The binder covers a mixed patch of ADP-ribosylation factor 1, a small GTPase from Brassica rapa subsp. pekinensis: a β-strand, the loop leading into it, and the helices alongside. The binder is a nanobody, and each variant is compared with the template, meaning the best design so far. All structures and outcomes here come from computation, and none has been checked at the bench.

Target sequence: GILFTRMFSSVFGNKEARILVLGLDNAGKTTILYRLQMGEVVSTIPTIGFNVETVQYNNIKFQVWDLGGQTSIRPYWRCYFPNTQAVIYVVDSSDTDRIGVAKEEFHAILEEEELKGAVVLIFANKQDLPGALDDAAVTEALELHKIKSRQWAIFKTCAVKGEGLFEGLDWLSNTLKSGSG

Starting nanobody: EVQLVESGGGLVKPGGSLRLSCAASGRTSSIENEAWFRQAPGKEREFVSAINRDGRTYYADSVKGRFTISRDNAKNSLYLQMNSLRAEDTAVYYCAAMTSQTNMFFEKAYEYWGQGTLVTVSS

In silico complex, binder last:
Amino acid sequence: GILFTRMFSSVFGNKEARILVLGLDNAGKTTILYRLQMGEVVSTIPTIGFNVETVQYNNIKFQVWDLGGQTSIRPYWRCYFPNTQAVIYVVDSSDTDRIGVAKEEFHAILEEEELKGAVVLIFANKQDLPGALDDAAVTEALELHKIKSRQWAIFKTCAVKGEGLFEGLDWLSNTLKSGSG
Amino acid sequence: EVQLVESGGGLVKPGGSLRLSCAASGRTSSIENEAWFRQAPGKEREFVSAINRDGRTYYADSVKGRFTISRDNAKNSLYLQMNSLRAEDTAVYYCAAMTSQTNMFFEKAYEYWGQGTLVTVSS
């Protein structure tokens, strides 16, 4: 909406850009899109077992899907990698049983050649739930310090309340504005 | 709200040693990572070394084995011990700190910076 327009209006100019919003199922990705007051959400019809939610805002395309699932569908993800400026990775901080899987999927996606130039924003989401790991604990669990060649940041968020989202997106927009971060 | 002041720069011969200090004041309890960066004449500022709140240390490949970062929590001071100095270590050295969990190897991740201290390595 208006807030997002102000944050990103000068970052991409007329250049087409893509932002991926990724994470395991139930991490809160769709809630984040709703909290940002994004316009029309268009879903693909699931033909091979994965669904992509797309929001187009001017020249910027936000595309959202769940990581994990069958390895046979992963080559189809590559259709969405060109022109990707950023990856927003959403983690359920309270789901400690699956944080190891979240780590594996995270690092696998960042190895994709067409994503090597993307800036990474991590939301340690669901901070309102009991047992949620804080941002430092999620940083350790995801082994983020192994990422040396690209810019990343992690923010604590509660997407259902909208907490932390502005701070993370502000960091992202400022990092993208400088072109090199 | 964090203020950083470097000291200890100077002129030193190749093969020599120098110890830099960085005094931190203000809301130092909010610091997650502290680092040294350097900028040689005509070059972009580059990462040298970092230490996180837990005491884990990180080094650029060009300084590994020669430089040691350390922190004295009682004095709120960060140190860089530089041994086996070379001409290419000549630079202005900056102390930096961040309060967020971000990539510690990128200068733009750091919110607070000192004014810099010049290290010259010359025959």

Numbering runs sequentially along each chain and follows no antibody scheme. On the target, the strand spans W152 to F155, the loop spans I147 to Q151, and the helices supply D135, A136, T139, E140, H145 and W171. All edits are to the nanobody.

## Leucine at 101

What does Q101L do in CDR3? Predicted binding is essentially unchanged. A polar amide gives way to a hydrophobic side chain, but neither version can be placed reliably on the target, so there are no contacts to compare. The starting design remains the template.

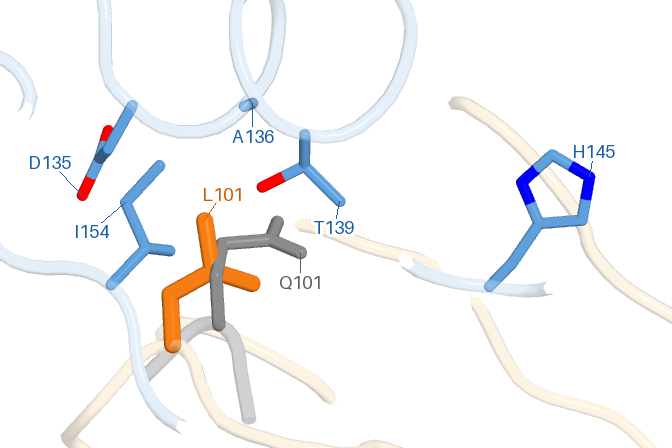
Q101L near target D135, A136, T139 and I154, with the old side chain in gray, the new one in orange and target residues in blue. In every panel, a dashed line is a polar contact in that particular model; the description keeps to bonds found in a majority of the models.

## Two tryptophans in CDR3

How do Q101W, M104S, F105W and F106Q fare together? The variant ranks lower and is dropped. It redistributes aromatic bulk along CDR3, but its position on the target is still uncertain, and contacts cannot explain the loss.

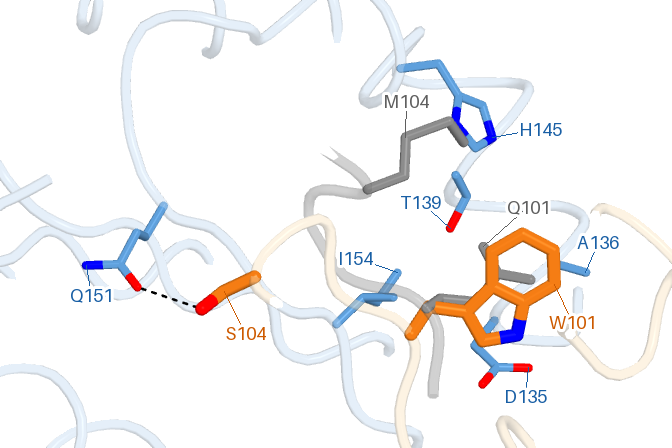
Q101W and M104S with target D135, T139, H145, Q151 and I154.

## Four CDR3 substitutions

What about Q101L with M104I, F106Y and E111D? This variant ranks about level with the template, which stays. Apart from Q101L, these edits largely preserve side-chain character, and no dependable binding arrangement emerges.

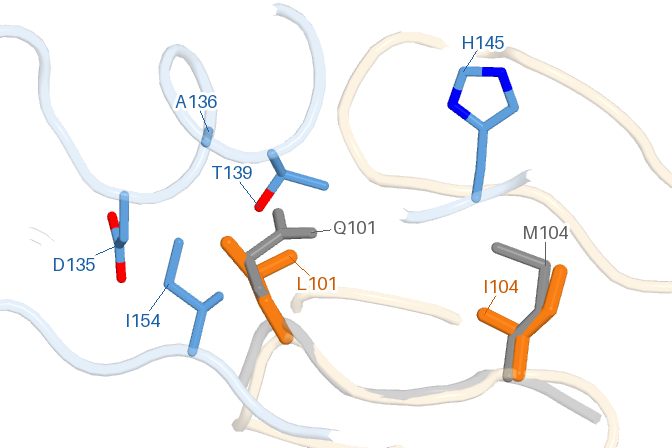
Q101L and M104I with target D135, A136, T139, H145 and I154.

## Glycine at 102

What happens with T102G? The modelled interaction gets much stronger, and this becomes the template. The nanobody now has a well-defined position, with G102 grazing target W152 and A153. Next door, its Q101 forms a backbone-to-backbone hydrogen bond with target I154, the kind that joins neighbouring strands.

Threonine branches close to the backbone, whereas glycine has no side chain and bends more freely. Either the space or the flexibility could let CDR3 lie against the target strand.

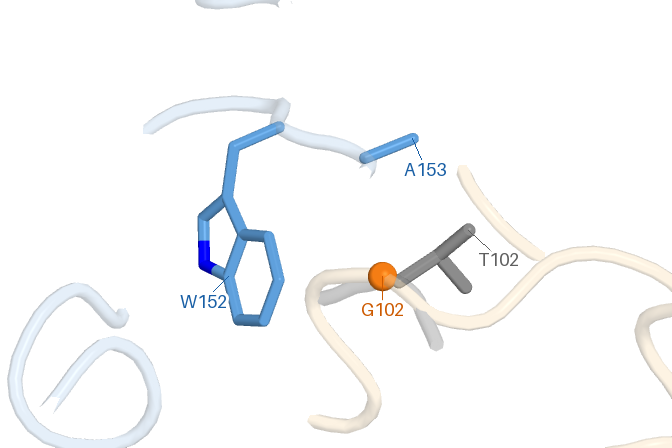
T102G beside target W152 and A153.

## Edits across CDR2 and CDR3

How does the combination of R56S, Q101L, G102T and F106Y compare? It is far inferior by the score and is discarded. In the template, nanobody R56 forms a salt bridge with target E140, and F106 rests on target S149, R150 and Q151. The variant loses its reliable placement altogether. Restoring threonine at 102 is the likeliest cause, given the effect of T102G alone, though the other edits may contribute.

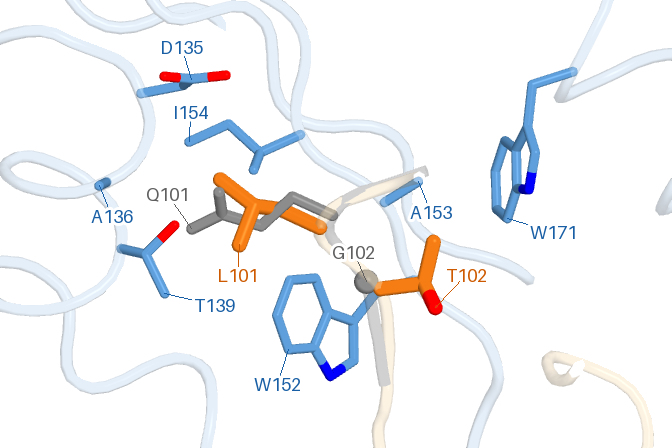
Q101L and G102T with target D135, T139, W152, A153 and I154.

## Isoleucine at 101

What does Q101I bring? Predicted binding is improved, and the edit is kept. Isoleucine retains the backbone hydrogen bond to target I154 and adds packing against D135, A136, T139, W152 and I154, although nanobody F106 loses touch with target R150. A hydrophobic side chain seems to suit this space between helix and strand. Q101L may have made no difference earlier because CDR3, still carrying T102, was not seated.

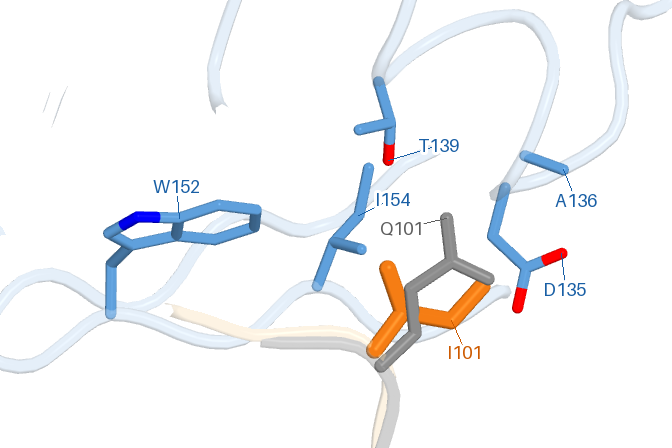
Q101I among target D135, A136, T139, W152 and I154.

## Glutamate at 103

Does N103E change the picture? The variant ranks far lower, so N103 stays. Asparagine hydrogen-bonds to the backbone of target I147, K148 and R150 and lies against K148 and W152. Glutamate keeps the backbone pairing with W152 and touches Q151 and W152, but loses the bonds to the loop.

An amide can donate hydrogen bonds to backbone carbonyls and a carboxylate cannot, which probably explains the drop. New contacts elsewhere, including a hydrogen bond from nanobody K108 to target Q151, do not make up for it.

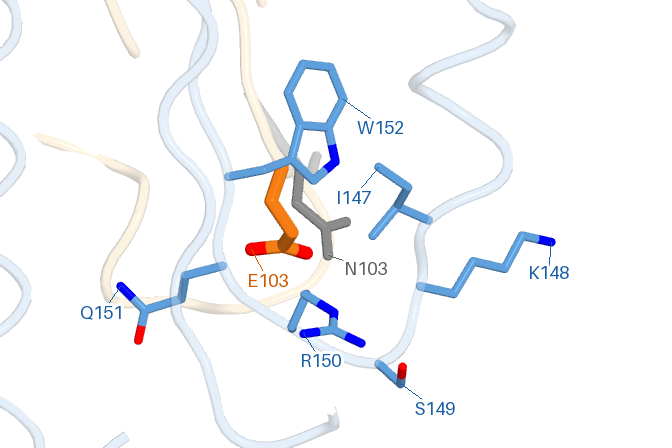
N103E with target residues I147 through W152.

## Tyrosines, leucine and proline

What comes of N52Y, I101L, M104P and F105Y? The variant is slightly superior by the score, and all four edits carry forward. Y52 brings a faint contact with target W152. P104 sits against that same tryptophan, where M104 only brushed target H145. L101 keeps the backbone bond but packs only with target D135 and I154, and Y105 leans on target K148 as phenylalanine did.

Nanobody Y58 and F106 also pick up target H145 and R150, respectively. Proline may steady the loop, but no single edit can be credited.

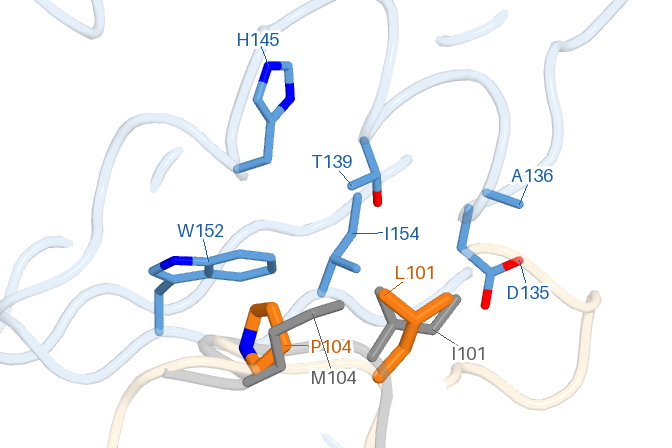
I101L and M104P with target D135, H145, W152 and I154.

## Leucine at 109

How does A109L fare? Predicted binding is about the same, and the template keeps alanine. Leucine preserves the contact with target Q151 and reaches W171, while nanobody S100 settles against target F155. These extra contacts bring no evident benefit.

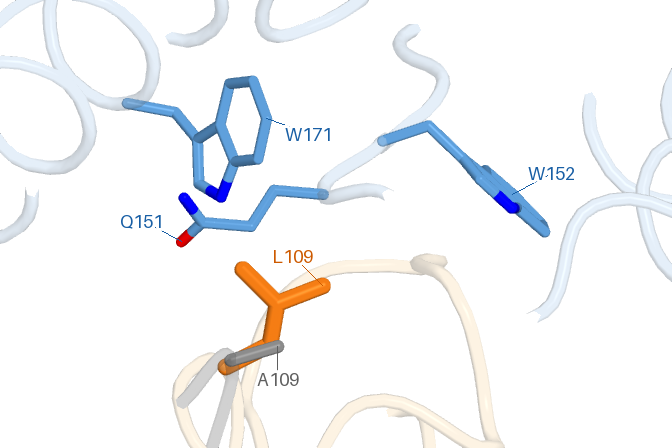
A109L near target Q151, W152 and W171.

## Arginine at 100

What is the effect of S100R? The modelled interaction gets weaker, and serine stays. Serine lightly touches target A153, F155 and W171, while arginine lies against W171. A long, charged side chain may be awkward on this largely nonpolar surface, even though nanobody L101 and F106 gain contacts with target W152 and G181, respectively.

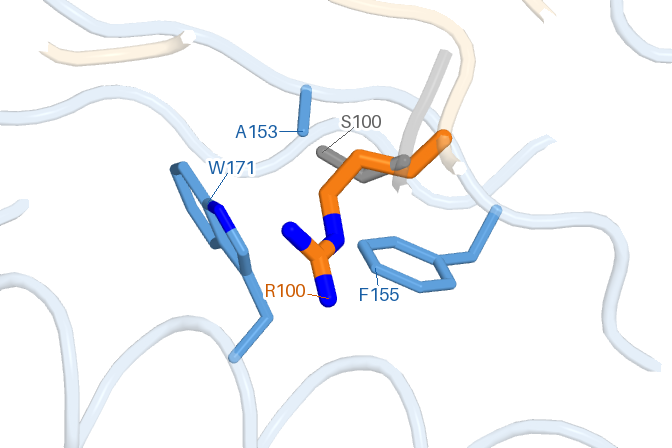
S100R beside target A153, F155 and W171.

## Tryptophan at 103

And N103W? Predicted binding is sharply reduced, so the edit is rejected. Asparagine's hydrogen-bond network with the target loop gives way to a complex with no trustworthy arrangement. The large indole probably cannot fit where the small amide does. Together with N103E, this suggests that both size and hydrogen-bonding pattern matter here.

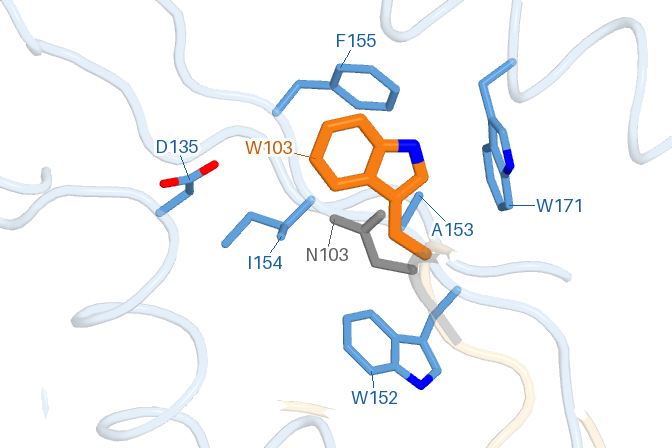
N103W, with the old binder laid onto the new pose, near target D135, W152, I154, F155 and W171.

## Serine at 102

Where does G102S land? It ranks lower, and glycine is retained. Glycine only skims the target strand, whereas serine hydrogen-bonds to the W152 backbone and presses against A153. Other contacts appear too, including a hydrogen bond from nanobody Y58 to target E140, so the contacts do not explain the loss. Since threonine also trails glycine, the loop may need a shape or closeness that a side chain hinders.

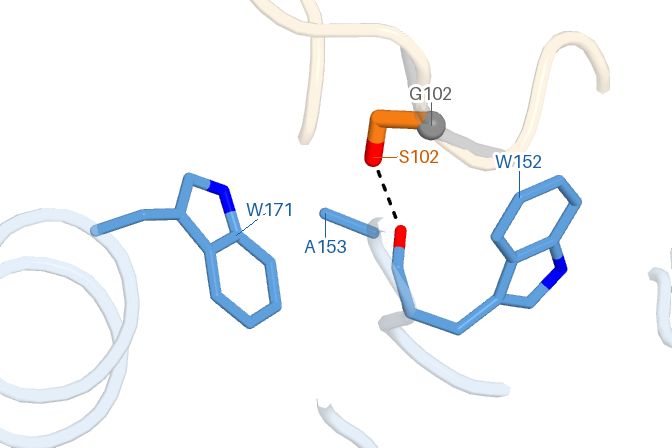
G102S with target W152, A153 and W171.

## Tyrosine at 101

What follows from L101Y? The variant ranks higher and becomes the template. The backbone bond and packing with target I154 persist, while the side chain trades target D135 for A136 and T139. Isoleucine also reached those two residues when it improved on glutamine, so covering this part of the helix with a broad, mostly nonpolar group is a plausible source of the gain.

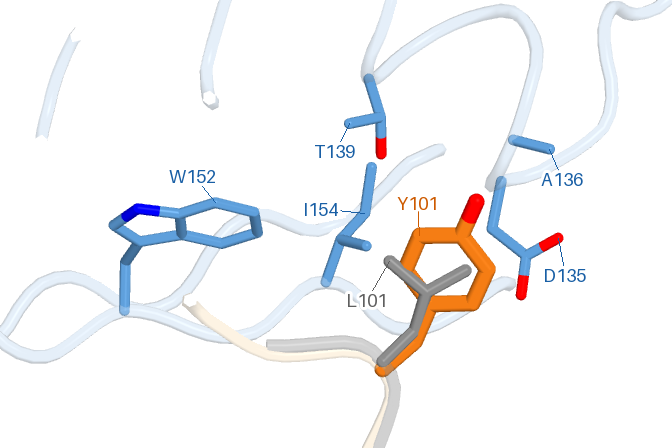
L101Y among target D135, A136, T139 and I154.

## Valine at 56

How much does R56V matter in CDR2? Predicted binding is roughly unchanged, and the template stands. Arginine lies against target E140, forms a salt bridge with it and hydrogen-bonds to the A136 backbone. Valine makes no lasting contact, though nanobody A109 gains one with target Q151. Arginine's polar bonds may do little more than repay the cost of shedding water.

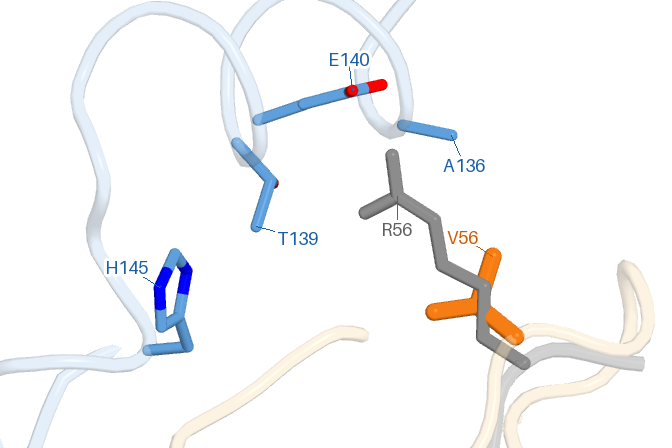
R56V near target A136, T139, E140 and H145.

## Tryptophan at 56

What does R56W do at the same spot? It is inferior by the score and is set aside. Tryptophan touches target E140 but lacks arginine's polar bonds. Meanwhile nanobody R53 gains a salt bridge with target D135, and P104 loses its contact with target W152. Valine gave up the same polar bonds without penalty, so a disturbance caused by the bulky ring is the likelier explanation.

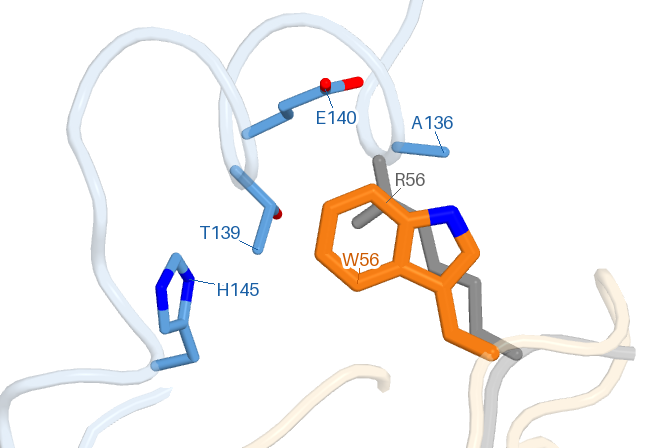
R56W with target A136, T139, E140 and H145.

## Methionine at 56

How about R56M? The modelled interaction holds about steady, and arginine remains. Methionine only brushes target E140, with no salt bridge or bond to A136. As with valine, this suggests that the charge here is dispensable.

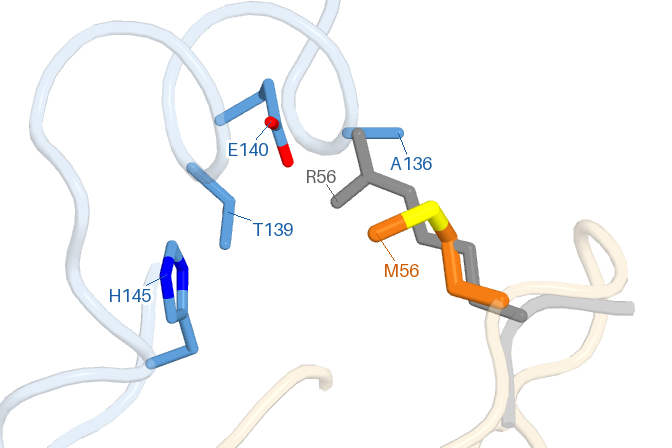
R56M beside target A136, T139, E140 and H145.

## Edits across CDR1 and CDR3

What do E32Q, S100R, Y101L and F106Y do together? The variant ranks far lower and is not adopted. Position 32 has no stable target contact either way, and Y106 covers the same loop residues as phenylalanine. R100 lies against target F155 and W171, while L101 gains target D135 and loses T139. The bond from nanobody R56 to target A136 disappears, as does the packing of P104 against target W152.

Arginine at 100 and leucine at 101 each trailed the template's residue in single-edit comparisons. Both probably contribute, although their shares cannot be separated.

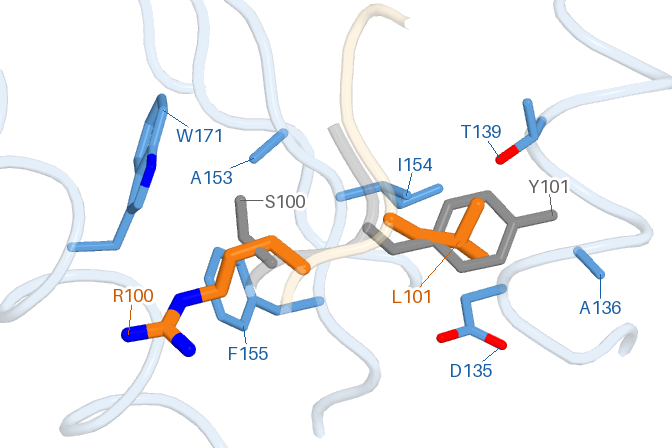
Y101L and S100R with target D135, A136, T139, I154, F155 and W171.

## What this target wants

The best design is the template formed by L101Y. It carries N52Y, Q101Y, T102G, M104P and F105Y relative to the start, ranks far higher, and has a confidently predicted interface.

Final nanobody: EVQLVESGGGLVKPGGSLRLSCAASGRTSSIENEAWFRQAPGKEREFVSAIYRDGRTYYADSVKGRFTISRDNAKNSLYLQMNSLRAEDTAVYYCAAMTSYGNPYFEKAYEYWGQGTLVTVSS

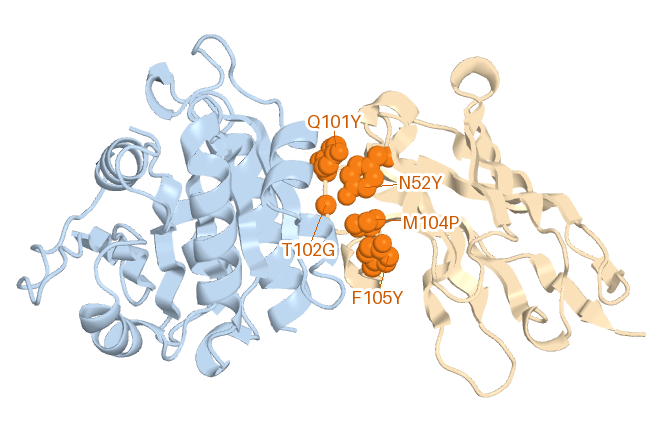
The whole final complex, with the target in pale blue, the binder in pale orange and side chains that differ from the start as orange spheres.

The predictions favor a CDR3 that pairs its backbone with the target strand at W152 and I154, with nanobody positions 101 to 103 carrying the interface. At 101 they favor a sizeable, mostly nonpolar side chain that reaches target A136 and T139, with tyrosine in the top design. At 102 they favor glycine, and at 103 asparagine, whose compact amide bonds to the backbone of the target loop.

Around this core, nanobody P104 meets target W152, Y105 meets K148, F106 covers S149 to Q151, and Y58 meets H145, although no variant isolates their individual value. Position 56 accepts arginine, valine or methionine, and 109 accepts alanine or leucine.

The predictions argue against serine or threonine at 102, glutamate or tryptophan at 103, arginine at 100 and tryptophan at 56. Several of these edits add contacts and still rank lower, so preserving the fit of CDR3 along the strand and loop appears to matter more than touching additional surface.